Mutating an antibody Fv against a lipoyl-binding domain

The target is a lipoyl-binding domain-containing protein from Pseudomonadota.

Target sequence: MATEIIIPSDLWEGDEESVITAWLADDGAQVKEGALIAEIMTAKVQHEISAPASGTLSIAKEQDAIVAKGYVIGTIE

Starting antibody, numbered sequentially along each chain: VH: QVQLVQSGAEVKKPGASVKVSCKAFGYTFTDYFMHWVRQAPGQGLEWVGWIMLSVGRTNYAQKFQGRVTMTRDTSISTAYMELSRLRSDDTAVYYCARPAGDDIALGIWGQGTMVTVSS VL: DIQMTQSPSSVSASVGDRVTIACRASESVLLELNWYQQRPGKAPQLLIYAADNLQSGVPSRFSGSGSGTDFTLTINSLQPEDFATYYCQQTWSLPWTFGGGTKLEIK

Folding the sequences together gives this model.
């Protein structure tokens, strides 16, 4: 069963949107739980997203996609 | 009151450039991305791109890549969209828009700027 | 690019009617589907975001539903001010794309 990669709701204060600035692992790569897999940037701060589980990364939102808290950006299966 | 106020209508010849401005009021200008959306007369809406106003990072729809430039002047809370090498099918109303706040959907829109490209 | 197909392209209805407008995406956008209203000569206004969330200040007679590729906007008890064109829009992938619009005419 695939695990959704979700931007944490408490990652920044306020309600502004963010952008995915980089994926740190390739689509299809094997990743370990806790590994850094993406960087996102709000107007003020860059944040890092960690893998919520171990498995194969499937990227759903490409670099430069606009996202917000709670958005799904990929899966790990 | 949150508001986006755009520059006035423009008439241009093919081959020219146009620069539309969008001044923000009532909020911290750099907290949100600015989006540009256009609408040809009698037609639907077409997304042009976004600019991250805090740092100036941009992303443009592929059909505009190489002809559109989005910039801003944070000292006067103003975003700009410049479209070059104009052709008749660039005739449209150009809107700036930003997210409403709770989501990325575009909840705050400028009044629009009519750009007419005629030979 | 994700193509958004709206149907019908136009509809004529009476005050008090229930109207539904469909939007189909060429591939799944999960819940990332918005609805806008555009009155003649005006900028678009956001009605519904993320498939079914009513924007602040929008009357409760508007509602949205759907997920994946198939979405619906419903107007219950149509009012004279609802004469407008309605657009769906996906935010799943760039470029963001809009449906072709549905023009609602009120008798």

All structures and outcomes here are computed predictions, and none has been tested experimentally.

The first design combines VH p.Gly101Leu and VH p.Ile104Asn, which leave the antibody a far weaker predicted binder. Originally, VH Gly101 grazes target Asp15, and VH Ile104 rests against target Ile66, Val67 and Tyr71. The mutant cannot be placed reliably on the target. A polar asparagine may suit that greasy patch poorly, or leucine may crowd the loop. The starting antibody remains the parent sequence.

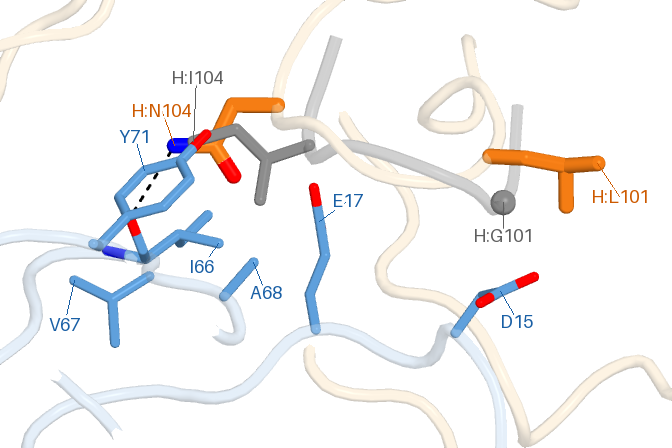
VH p.Gly101Leu and VH p.Ile104Asn near target Asp15, Ile66, Val67 and Tyr71, with old side chains gray, new ones orange and target residues blue. The close-ups each come from a single predicted structure, whose polar contacts are dashed; a bond that most other predictions lack is treated as absent in the text.

With VH p.Asp102Gly, predicted affinity rises. The aspartate, in the third VH binding loop, holds a negative charge close to the equally negative target Asp15. Glycine instead forms a backbone-to-backbone hydrogen bond with that residue. Removing the side chain probably both relieves repulsion and lets the loop approach. This becomes the parent sequence.

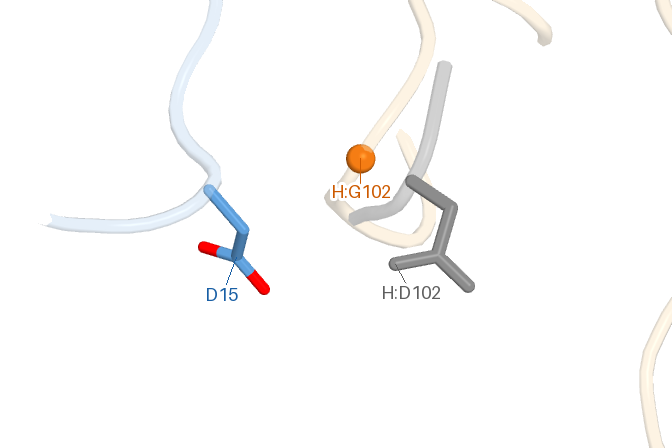
VH p.Asp102Gly beside target Asp15.

VH p.Asp103Arg is compared with the new parent, and its modelled binding is judged worse. Aspartate hydrogen-bonds to target Tyr71, whereas arginine only brushes target Glu17 and Tyr71. VH Ile104 gains a backbone hydrogen bond to target Tyr71, while VH Phe33 loses one to target Glu17. A long, positive side chain may be hard to accommodate here, and the mutation is dropped.

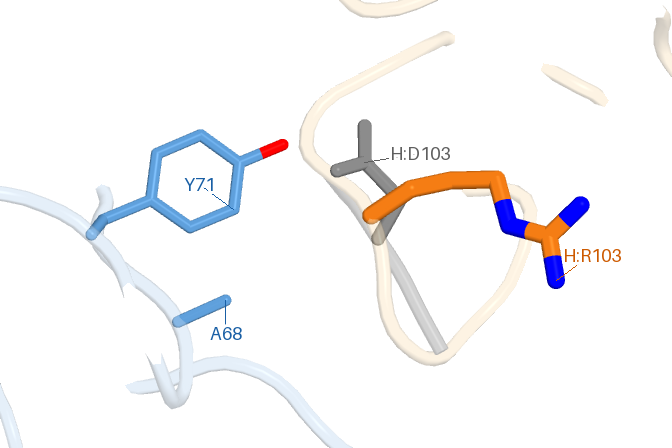
VH p.Asp103Arg with target Ala68 and Tyr71.

Together, VH p.Phe33Tyr and VH p.Gly102Asn make a much weaker predicted binder, and neither is kept. Tyrosine adds a hydrogen bond to the backbone of target Met41 but gives up phenylalanine's packing against target Ile66. Asparagine loses glycine's bond to target Asp15, and VH Tyr32 lets go of target Asp15 and Glu16. Either mutation could be disturbing the fit along this acidic loop.

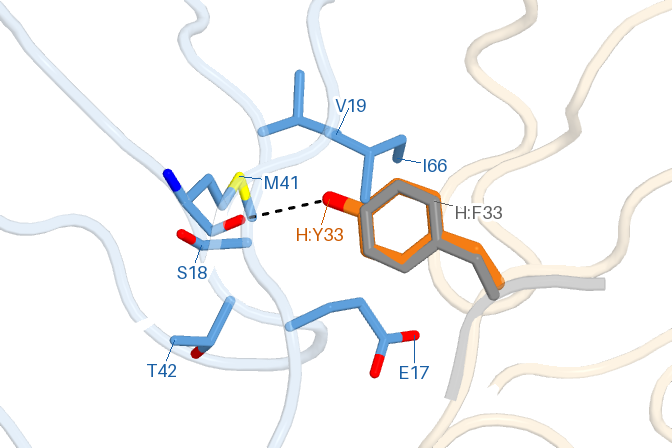
VH p.Phe33Tyr among target Glu17, Val19, Met41 and Ile66.

For VH p.Gly102Tyr, computed affinity falls relative to the parent sequence. The backbone bond to target Asp15 disappears, and the large ring offers only a glancing contact in return. Since tyrosine is uncharged, this suggests that glycine's small size or flexibility matters beyond the removal of a charge. Glycine stays.

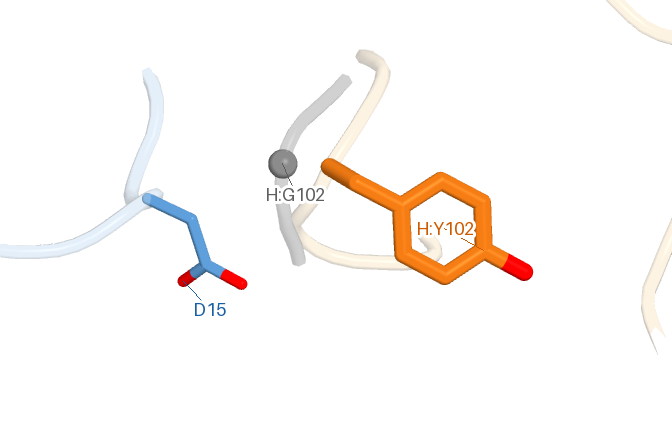
VH p.Gly102Tyr next to target Asp15.

Set against the parent sequence, VH p.Val55Trp is predicted to bind about equally well. Valine, in the second VH loop, hardly reaches target Met41. Tryptophan lies against target Met41 and Ala43 and hydrogen-bonds to the backbones of target Thr42 and Ala43. These richer contacts do not explain the flat result, and the mutation is not kept.

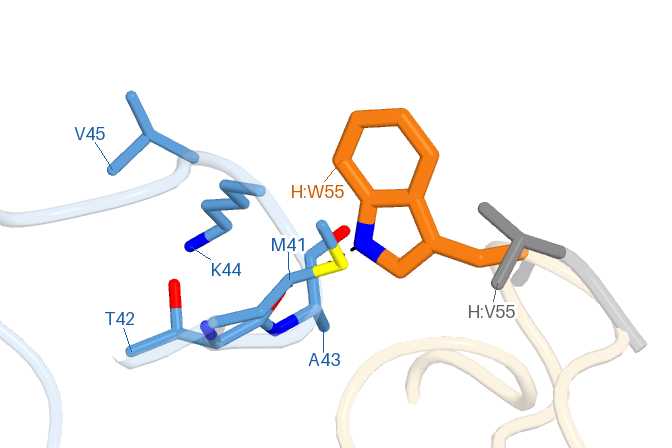
VH p.Val55Trp alongside target Met41, Thr42 and Ala43.

VH p.Trp50Leu with VL p.Trp92Ile yields a stronger predicted binder. VH Trp50 covers target Val19, Asp64 and Ile66 and bonds to the backbone of that aspartate, while leucine retains only the contact with target Ile66. At VL position 92, isoleucine stays against target Lys61 but loses a backbone bond to it and the contact with target Ala60.

Meanwhile, VH Met52 settles onto target Val19 and VL Glu32 onto target Lys61. Smaller hydrophobic side chains may let their neighbors fit better, though neither mutation can be credited alone. Both enter the parent sequence.

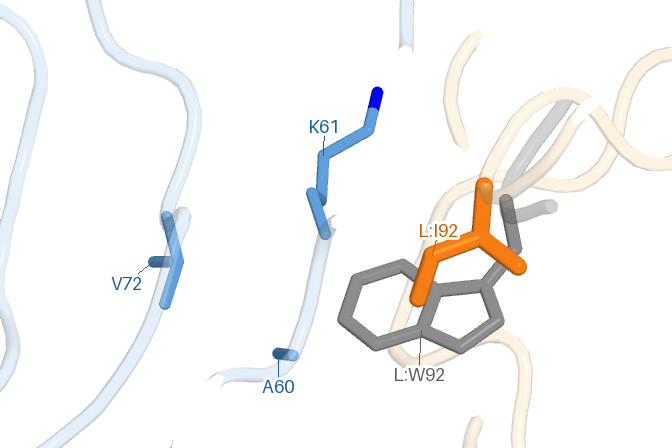
VL p.Trp92Ile with target Ala60, Lys61 and Val72.

With VL p.Gln55His, expected affinity stays about level. Neither side chain makes a lasting target contact from this spot in the second VL loop, which probably explains the indifference. The parent sequence is unchanged.

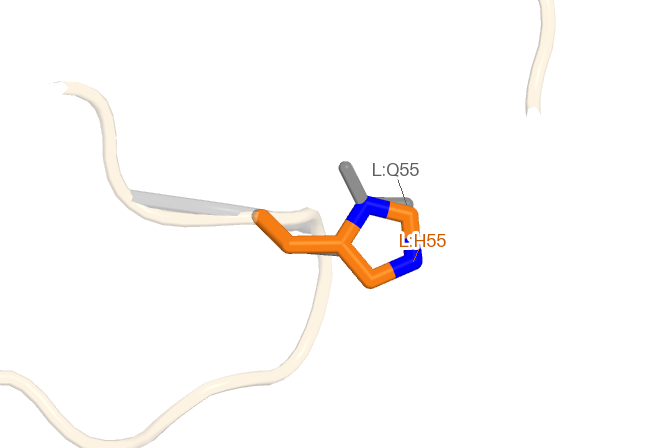
VL p.Gln55His, with no target residue close enough to draw.

The design carrying VH p.Gly102Asp and VL p.Ile92Phe is judged worse in predicted binding and is set aside. Phenylalanine recovers the contact with target Ala60 and the backbone bond to target Lys61. Aspartate, however, loses the bond to target Asp15 and finds no stable partner. The earlier single mutations at VH position 102 make it the likelier cause.

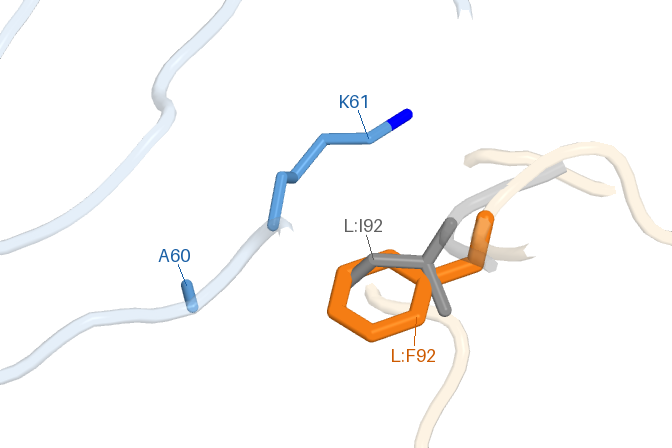
VL p.Ile92Phe beside target Ala60 and Lys61.

VH p.Pro99Ala and VH p.Asp103Gly leave the antibody a stronger binder in the model. Alanine sits against target Glu17, as proline does, while glycine gives up aspartate's hydrogen bond and packing with target Tyr71. New hydrogen bonds link VH His35 to target Glu17 and the VH Ile104 backbone to target Tyr71.

The gain comes despite lost backbone bonds from VH Phe33 to target Glu17 and from VH Gly102 to target Asp15. Replacing a rigid proline and adding a glycine plausibly lets the third VH loop settle more comfortably. Both mutations join the parent sequence.

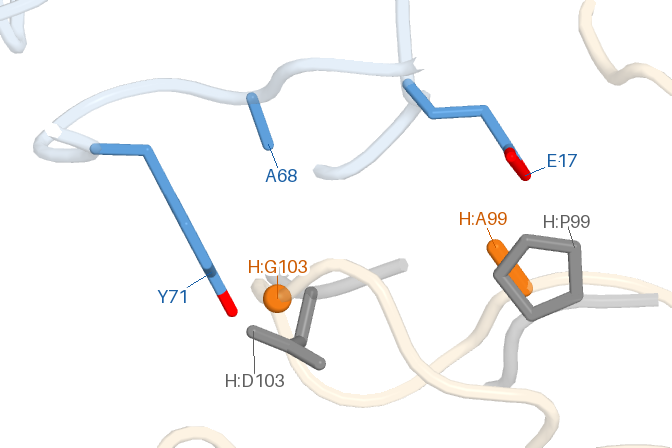
VH p.Pro99Ala and VH p.Asp103Gly with target Glu17, Ala68 and Tyr71.

For VH p.Tyr32Arg plus VL p.Glu32Val, predicted affinity falls sharply. Arginine replaces tyrosine's hydrogen bond to target Asp15 and packing against target Glu16 with salt bridges to both. Valine still touches target Tyr71 but cannot reproduce glutamate's salt bridge to target Lys61. The new charge pairs apparently fail to make up for losing the ring, the lysine pairing or both. Neither mutation is retained.

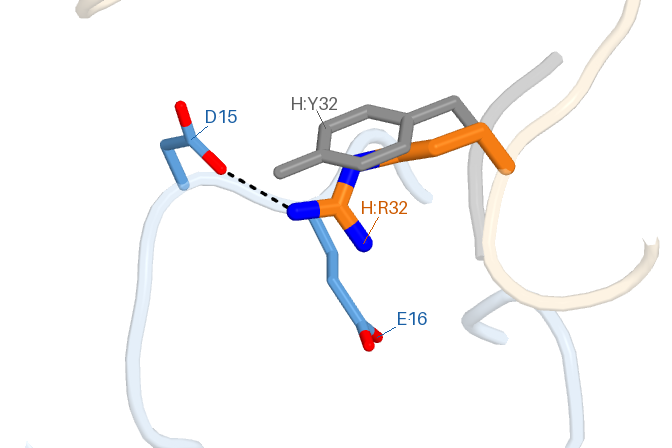
VH p.Tyr32Arg near target Asp15 and Glu16.

VH p.Tyr32His with VH p.Ile104Gly is judged far worse than the parent sequence in modelled binding. Histidine lies against target Asp15 and Glu16 without tyrosine's hydrogen bond. Glycine abandons isoleucine's packing across target Ile66, Val67, Ala68 and Tyr71. Uncovering that hydrophobic patch is probably costly, even though new polar contacts form, including a salt bridge from VH Arg98 to target Asp15. The two effects cannot be separated, and the pair is dropped.

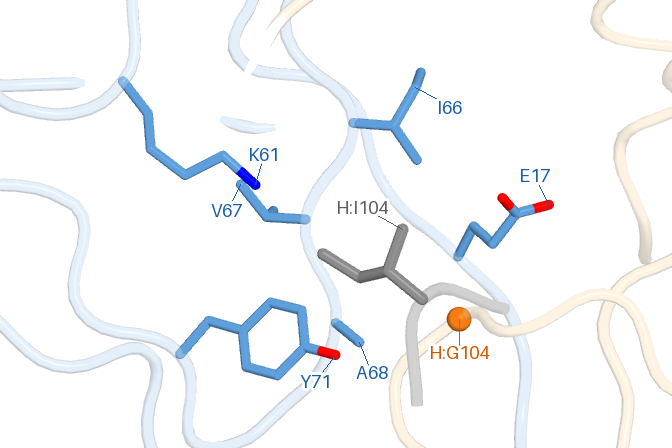
VH p.Ile104Gly with target Ile66, Val67, Ala68 and Tyr71.

Pairing VH p.Phe33Thr with VH p.Ile104Val gives a far weaker predicted binder, so the parent sequence stands. Valine preserves isoleucine's contacts. Threonine hydrogen-bonds to target Glu17 but lacks the ring's reach across target Ser18, Val19 and Ile66. The links from VH Asp31 to target Lys44 and from VH His35 to target Glu17 also vanish. The contacts point toward the missing ring without proving it responsible.

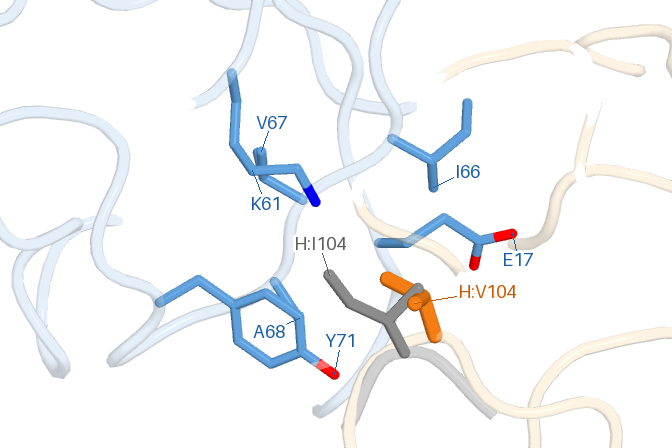
VH p.Ile104Val near target Glu17, Ile66, Val67 and Tyr71.

With VH p.Phe33Arg and VH p.Met52Tyr, computed affinity drops steeply. In the parent sequence, both residues lean on target Val19, with phenylalanine also covering target Ile66 and methionine target Met41. No dependable bound structure emerges for the mutant. A charge and a bulkier ring may both fit poorly on this nonpolar surface, and neither is carried forward.

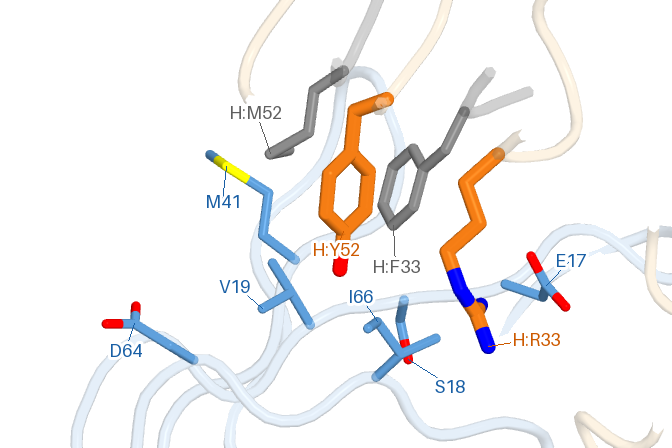
VH p.Phe33Arg and VH p.Met52Tyr with target Glu17, Val19, Met41 and Ile66.

The combination of VH p.Ile104Val and VL p.Ile92Phe is judged roughly equivalent to the parent sequence in predicted binding and is not adopted. Valine again covers the same target patch as isoleucine, and phenylalanine touches target Ala60 as well as Lys61. Both sites seem to tolerate these hydrophobic swaps, which strengthens the suspicion that threonine caused the earlier drop alongside VH p.Ile104Val.

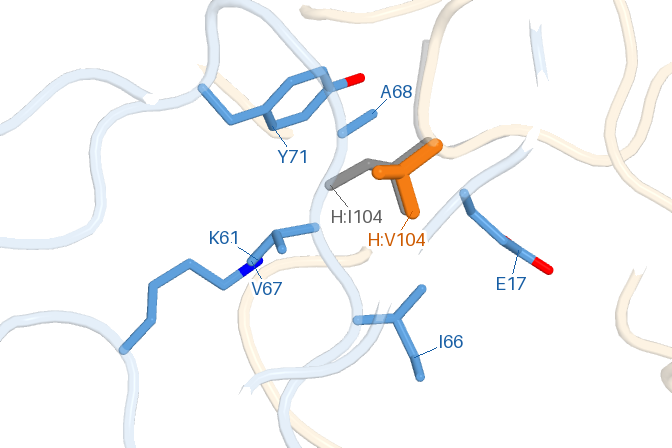
VH p.Ile104Val among target Lys61, Ile66, Ala68 and Tyr71.

VH p.Ser54Leu and VL p.Leu30Asn leave a weaker predicted binder, and both are discarded. At VH position 54, leucine trades serine's contact with target Ala43 for one with target Lys44. At VL position 30, asparagine loses the hydrophobic contact with target Val72 and merely skims target Ala60. Added bulk at the first site or added polarity at the second could account for the decline.

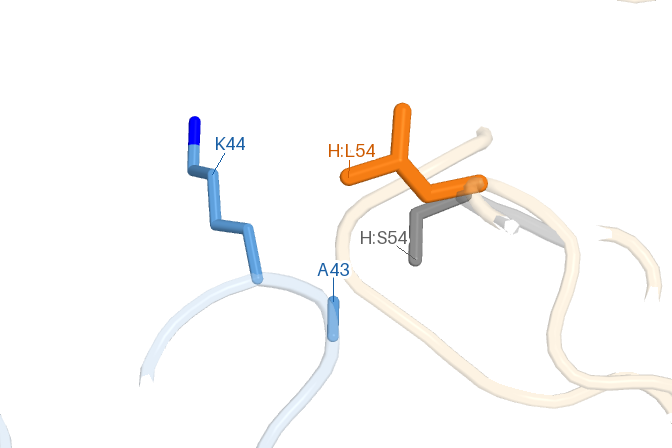
VH p.Ser54Leu beside target Ala43 and Lys44.

The best design overall carries p.Trp50Leu, p.Pro99Ala, p.Asp102Gly and p.Asp103Gly in VH, and p.Trp92Ile in VL. It is predicted to bind far better than the starting antibody, and its interface is modelled with confidence.

Final sequence: VH: QVQLVQSGAEVKKPGASVKVSCKAFGYTFTDYFMHWVRQAPGQGLEWVGLIMLSVGRTNYAQKFQGRVTMTRDTSISTAYMELSRLRSDDTAVYYCARAAGGGIALGIWGQGTMVTVSS VL: DIQMTQSPSSVSASVGDRVTIACRASESVLLELNWYQQRPGKAPQLLIYAADNLQSGVPSRFSGSGSGTDFTLTINSLQPEDFATYYCQQTISLPWTFGGGTKLEIK

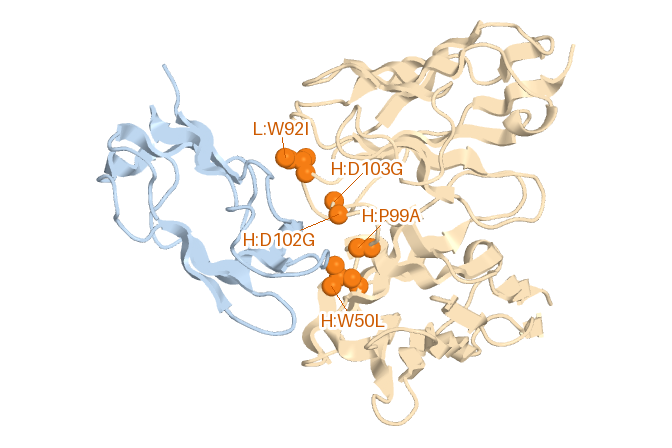
The whole final complex, with the target pale blue, the antibody pale orange and side chains that differ from the start as orange spheres.

Against this target, the predictions favor a hydrophobic center. Phenylalanine at VH position 33 spans target Glu17, Ser18, Val19 and Ile66, supported by VH Leu50, VH Met52 and VL Trp96. A branched nonpolar residue at VH position 104, isoleucine or probably valine, covers target Ile66, Val67, Ala68 and Tyr71.

Around that center, the favored design pairs VL Glu32 with target Lys61, VH Asp31 with target Lys44 and VH Arg57 with target Asp64. VH Tyr32 and VH His35 hydrogen-bond to target Asp15 and Glu17, respectively. None of these polar residues is tested alone.

The predictions also favor smaller side chains nearby: glycine at VH position 102, alanine and glycine together at VH positions 99 and 103, and leucine and isoleucine together at VH position 50 and VL position 92. They argue against an acidic or bulky residue at VH position 102, arginine at VH position 103, and combinations that make the hydrophobic center polar or strip away its packing.